# Side-chain changes in a nanobody against Leptospira 4a-hydroxytetrahydrobiopterin dehydratase

The nanobody covers a surface of Leptospira 4a-hydroxytetrahydrobiopterin dehydratase made up of a strand and its adjoining loop, the N-terminal loop and helix, and a polar helix-and-loop segment nearer the C terminus.

Target sequence: MSDSDNADLKLFKQKLPSGWKIRFRRGVPFLSKVFSFQTYLAGVEFVHSLAHVAEKFHHHPDLFLSYRKVTVEIYTHSKDTITDLDLRFAKETEKIFKYR

Starting nanobody sequence: EVQLVESGGGVVQPGGSLRLSCAASGFTFSSRMMYWYRQAAGIERELIASISSKGATGYVDSVKGRFTISRDNSENTMYLQMNSLRAEDTGLYYCAKIPDGVVVDLDELSDEYLVWGQGTLVTVSS

Numbering is sequential along each chain and follows no antibody scheme. At the start, the binder's CDR3 pairs with the target backbone at I22 and F24 and forms salt bridges with target K13, K21 and R23. CDR1 lies against target R26 and P29, while CDR2 meets target H77 to T81 and the N-terminal loop. All structures and outcomes here come from computational prediction, with no experimental measurement. Each mutant is made from, and compared with, the working design, meaning the best design up to that point.

## M to Y at position 33, V to E at position 103

These changes in CDR1 and CDR3 leave predicted affinity about the same. Binder Y33 keeps the methionine's contact with target P29 and adds packing and a hydrogen bond to T81. Binder E103 forms salt bridges with target R23 and R25 but loses the valine's packing against R23 and F30. The new polar bonds may only repay the cost of removing water from these groups. Neither change is kept.

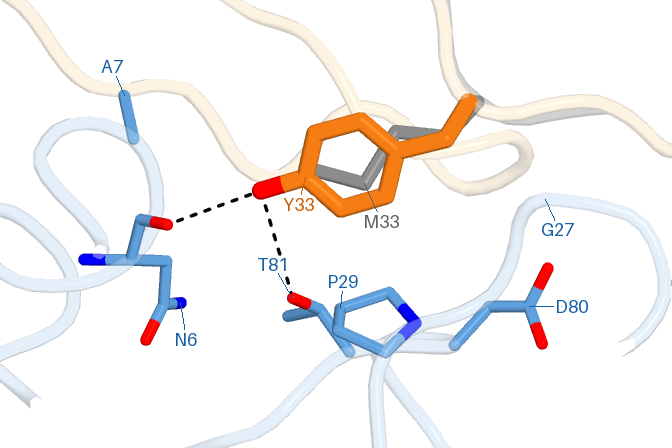
M to Y at binder position 33 near target P29 and T81, with the old side chain gray, the new one orange and target residues blue. Only one of the repeated predictions is pictured each time, with dashes for its possible hydrogen bonds; the description keeps to bonds found in a majority of the models.

## I to Y at position 98

This CDR3 change is computed to be neutral and is not carried forward. Binder I98 rests against target F24 and G27, whereas tyrosine retains only F24. Elsewhere, binder L106 gains contact with target K10, so the packing shifts without evident benefit.

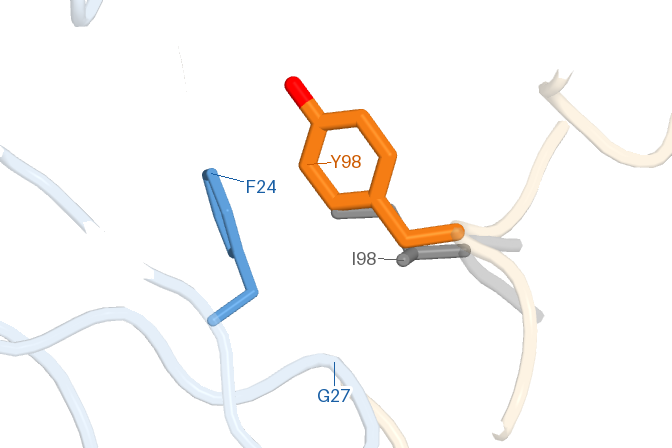
I to Y at binder position 98, with target F24 and G27.

## I to H at position 98, D to A at position 107

Predicted affinity decreases sharply with this CDR3 pair, which is dropped. The mutant cannot be placed reliably on the target, so only the old contacts offer clues. Histidine brings polarity to a position that packed against target F24 and G27, and alanine removes the charge that paired with target K13. Either or both could be responsible.

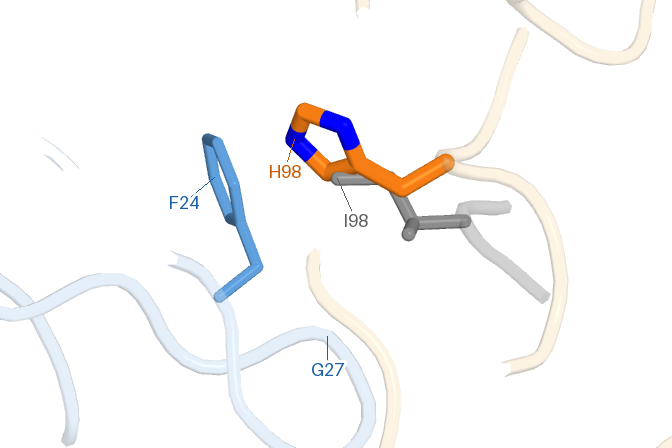
I to H at binder position 98, shown with target F24 and G27.

## K to A at position 54, L to W at position 106

Together, these changes are predicted to weaken binding, and the working design stands. In CDR2, A54 still touches target K79 but loses the lysine's hydrogen bond to the H77 backbone and its packing against D80. In CDR3, W106 keeps the leucine's contacts with target L9, I22 and F24. The CDR2 losses are a plausible cause, although the bulk of tryptophan may also carry a cost.

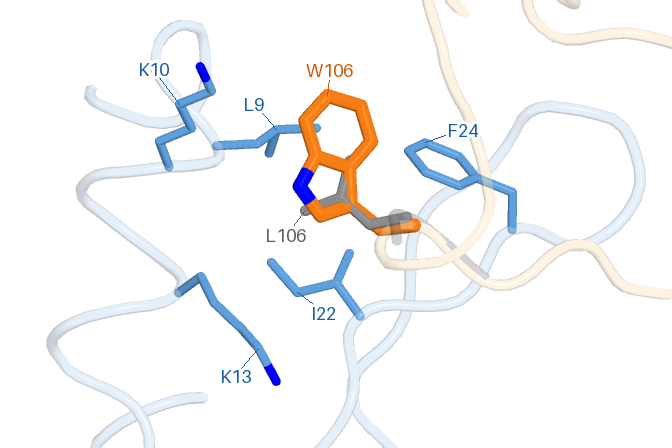
L to W at binder position 106, among target L9, I22 and F24.

## Y to N at position 59, L to F at position 106

The predicted stability of the complex is essentially unchanged. Binder F106 preserves the leucine's contacts and also reaches K10 and K13 on the target helix. In CDR2, N59 loses the backbone hydrogen bond to target D5, and framework L47 loses contact with target A7. Gains and losses may cancel, and neither change is retained.

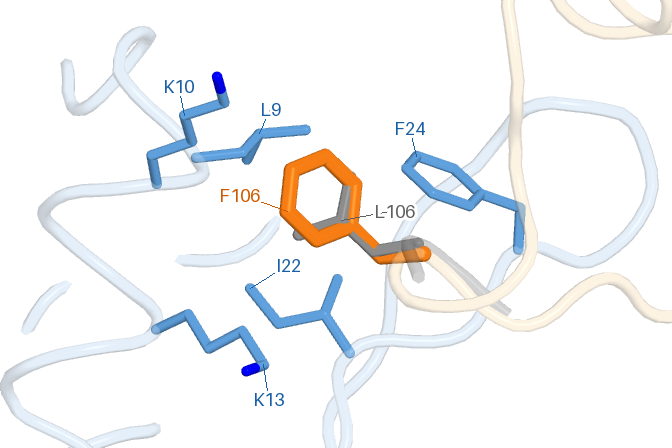
L to F at binder position 106, with target L9, K10, K13, I22 and F24.

## Y to F at position 59, D to P at position 107

This combination is computed to be unfavorable and is set aside. Binder F59 loses the backbone bond to target D5, and binder P107 only grazes target K13, where aspartate formed a salt bridge. The previous mutant also lacks the D5 bond without a net penalty, which points tentatively to the lost charge or to proline's constraint on the CDR3 backbone.

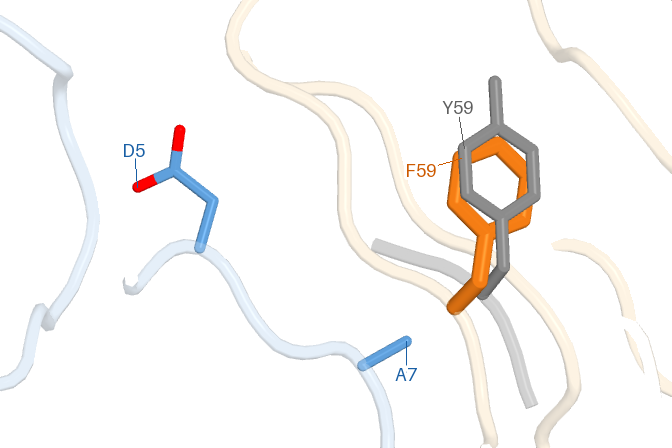
Y to F at binder position 59, near target D5 and A7.

## G to E at position 58, V to W at position 104

Predicted binding is neither stronger nor weaker, so the working design stays. In CDR2, G58 lightly brushes target S4 to A7, and glutamate finds no lasting partner. In CDR3, W104 keeps the backbone bond to target F24 and adds packing against that residue, while binder L47 loses target A7. Position 104 appears to have room for a large hydrophobic group.

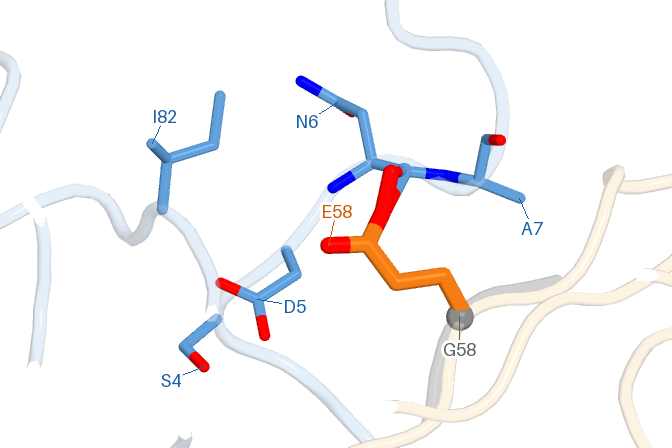
G to E at binder position 58, with target S4 to A7 and I82.

## M to R at position 33, V to E at position 103

The computed effect of this pair is negligible, and it is not adopted. Binder R33 stays against target P29 and adds hydrogen bonds to T81 and the N6 backbone. Binder E103 again trades some packing for salt bridges with target R23 and R25. As with tyrosine at position 33, a richer polar network brings no net advantage.

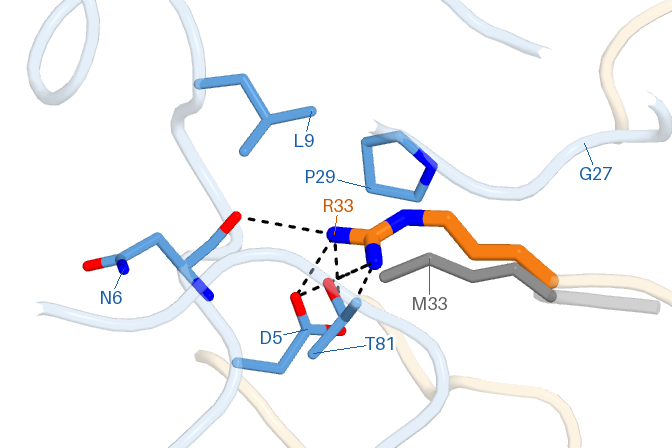
M to R at binder position 33, with target N6, P29 and T81.

## Y to L at position 59, V to T at position 102

Predicted affinity holds roughly level. Binder L59 gives up the backbone bond to target D5 and only skims A7, again suggesting that this bond is dispensable. In CDR3, T102 is as marginal a neighbor of target F24 as valine is. The starting sequence remains the working design.

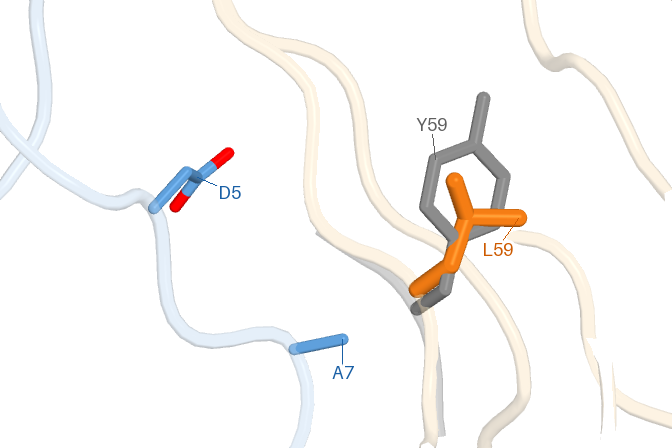
Y to L at binder position 59, near target D5 and A7.

## I to F at position 98, V to L at position 102

These CDR3 changes are predicted to strengthen binding greatly, and both enter the working design. Binder F98 contacts target F24 and G27, as isoleucine did, while binder L102 gains a backbone hydrogen bond with target R26. Binder Y35 now bonds to the target G27 backbone, although binder S52 and V103 lose some packing.

A flat, nonpolar ring may fit this patch more closely than isoleucine, without the hydroxyl that could hinder tyrosine. The paired changes, however, do not reveal how much each contributes.

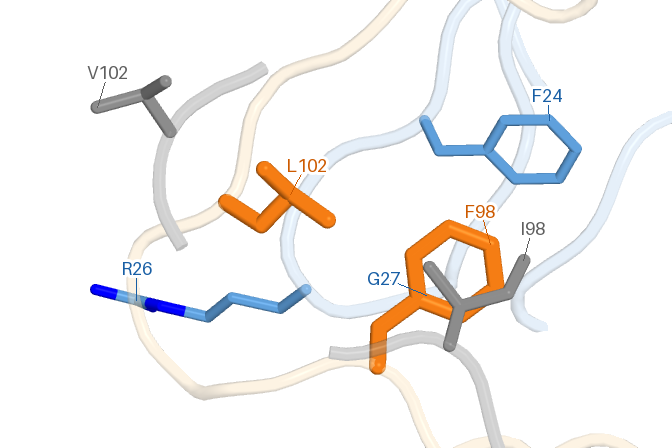
I to F at binder position 98 and V to L at position 102, with target F24, R26 and G27.

## Y to W at position 35

This CDR1 change is predicted to destabilize the complex severely, so tyrosine stays. Binder W35 packs against target F24 but loses the hydrogen bond to the G27 backbone. The tyrosine hydroxyl probably helps seat the target loop, and the larger indole may also crowd it.

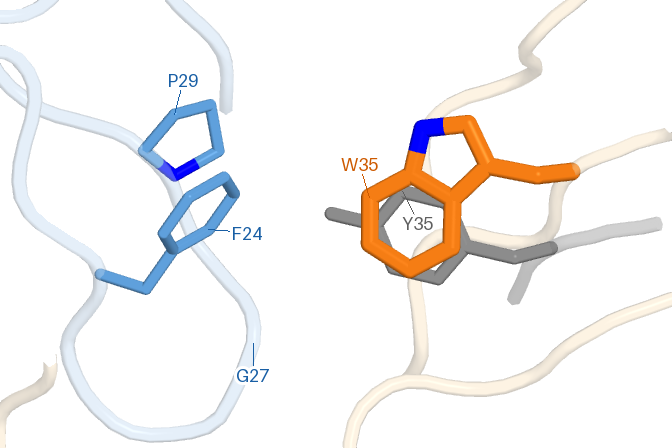
Y to W at binder position 35, with target F24, G27 and P29.

## P to R at position 99

Predicted affinity increases, and R99 joins the working design. Neither proline nor arginine at this CDR3 position makes a persistent target contact. Binder V103 regains packing against target R23 and F30, while binder L102 loses its backbone bond to target R26. Removing proline may let the loop settle differently, but the contacts do not clearly explain the gain.

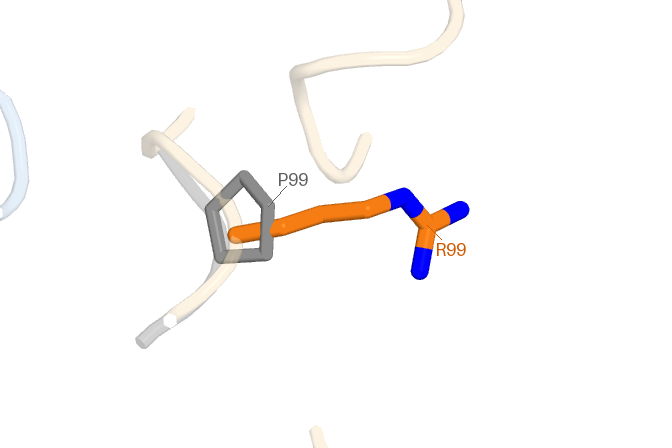
P to R at binder position 99, with no target residue close enough to be drawn.

## R to K at position 32, D to Y at position 107

The pair is computed to be highly unfavorable and is discarded. No reliable binding arrangement emerges. In the working design, R32 of CDR1 has only slight contact with target R26, whereas binder D107 forms a salt bridge with target K13. Loss of the acid is the likelier cause, in line with the alanine and proline mutants, though none changes position 107 alone.

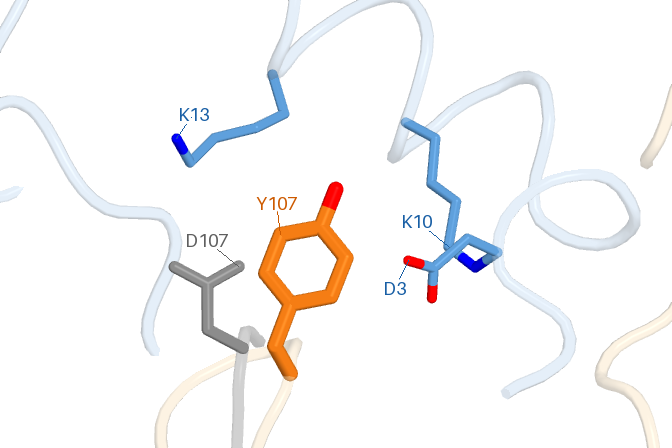
D to Y at binder position 107, shown with target D3, K10 and K13.

## S to I at position 52

This single CDR2 change is predicted to weaken binding drastically, and serine is retained. The mutant's placement on the target is uncertain. Binder S52 hydrogen-bonds to the target K79 backbone and sits against D80. Isoleucine has no hydroxyl and is probably too bulky for this close, polar contact.

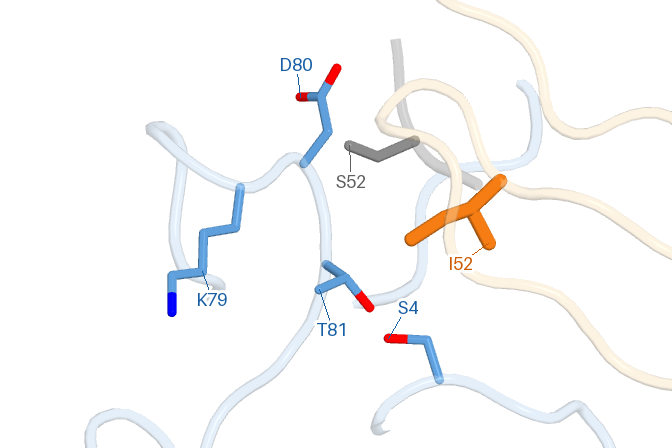
S to I at binder position 52, shown with target K79, D80 and T81.

## V to T at position 104

A large decrease in predicted affinity rules this change out. The backbone bond to target F24 persists, so the contacts alone do not account for the result. Threonine has nearly the shape of valine but replaces a methyl with a hydroxyl. Since the mutant with tryptophan here is tolerated, polarity beside the target's aromatic ring seems to matter more than size.

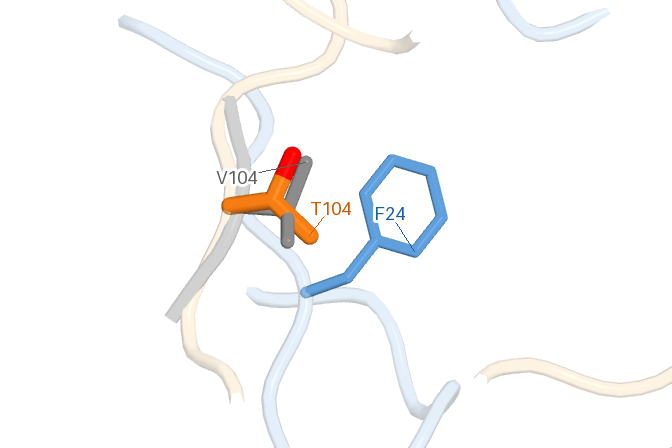
V to T at binder position 104, beside target F24.

## G to R at position 58, L to V at position 102

This mutant is predicted to stabilize the complex and becomes the working design. Where glycine hardly reached the target, binder R58 hydrogen-bonds to the backbones of target D5, A7 and I82 and packs against N6 and L9. A long hydrogen-bond donor suits exposed carbonyls, which may explain why glutamate finds no partner here.

The restored binder V102 makes the backbone bond to target R26, so it may share the credit. Meanwhile, binder K54 loses its bond to target H77, and binder V103 its packing against target R23 and F30.

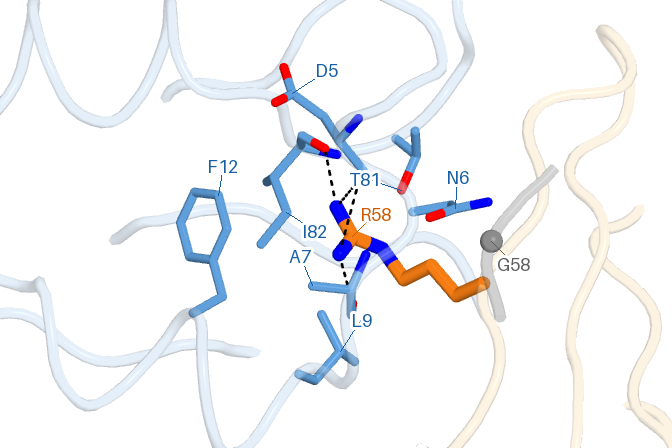
G to R at binder position 58, with target D5, N6, A7, L9 and I82.

## M to N at position 33

Predicted affinity scarcely moves, and methionine is kept. Binder N33 gives up packing against target P29 but forms hydrogen bonds to the G27 and D80 backbones. Binder R32 also comes close to the like-charged target R26, which may offset any gain.

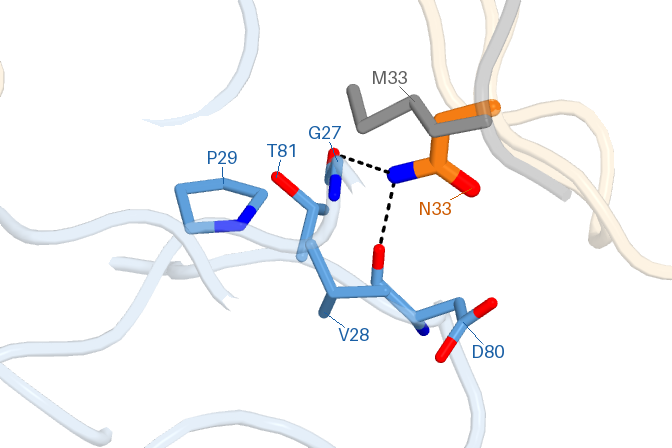
M to N at binder position 33, with target G27, P29 and D80.

## The final design and the target's preferences

The best design overall carries G to R at position 58, I to F at position 98 and P to R at position 99, with position 102 back at valine. Its interface is modelled with confidence, and its predicted binding is far stronger than that of the start.

Final nanobody sequence: EVQLVESGGGVVQPGGSLRLSCAASGFTFSSRMMYWYRQAAGIERELIASISSKGATRYVDSVKGRFTISRDNSENTMYLQMNSLRAEDTGLYYCAKFRDGVVVDLDELSDEYLVWGQGTLVTVSS

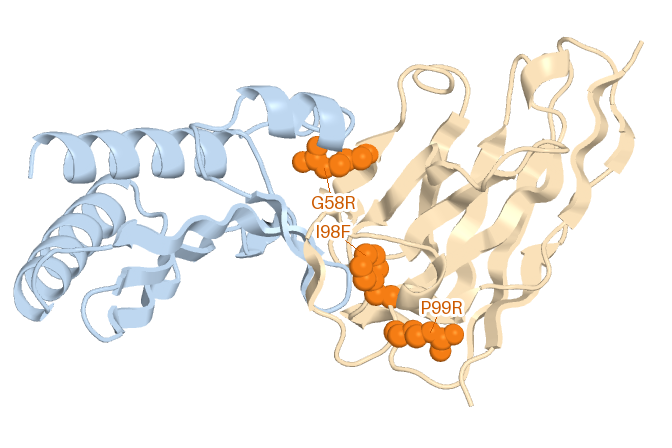
The whole final complex, with the target pale blue, the binder pale orange and side chains that differ from the start as orange spheres.

The predictions favor a CDR3 that pairs with the target strand and surrounds target F24 with hydrophobic side chains: phenylalanine at binder position 98, a nonpolar residue at 104, and leucine or perhaps phenylalanine at 106. Aspartate at 107, facing target K13, appears important. Around this core, they favor groups that bond to the target backbone, namely binder Y35, a small S52 and probably R58. Arginine is also preferred to proline at 99, apparently through an indirect effect.

Binder positions 33, 59, 102 and 103 accept several side chains, and extra polar contacts at 33 and 103 bring no computed gain. The clearest changes to avoid are tryptophan at 35, a bulky hydrophobic residue at 52 and a hydroxyl at 104. Paired changes also argue against removing the acid at 107 or combining alanine at 54 with tryptophan at 106.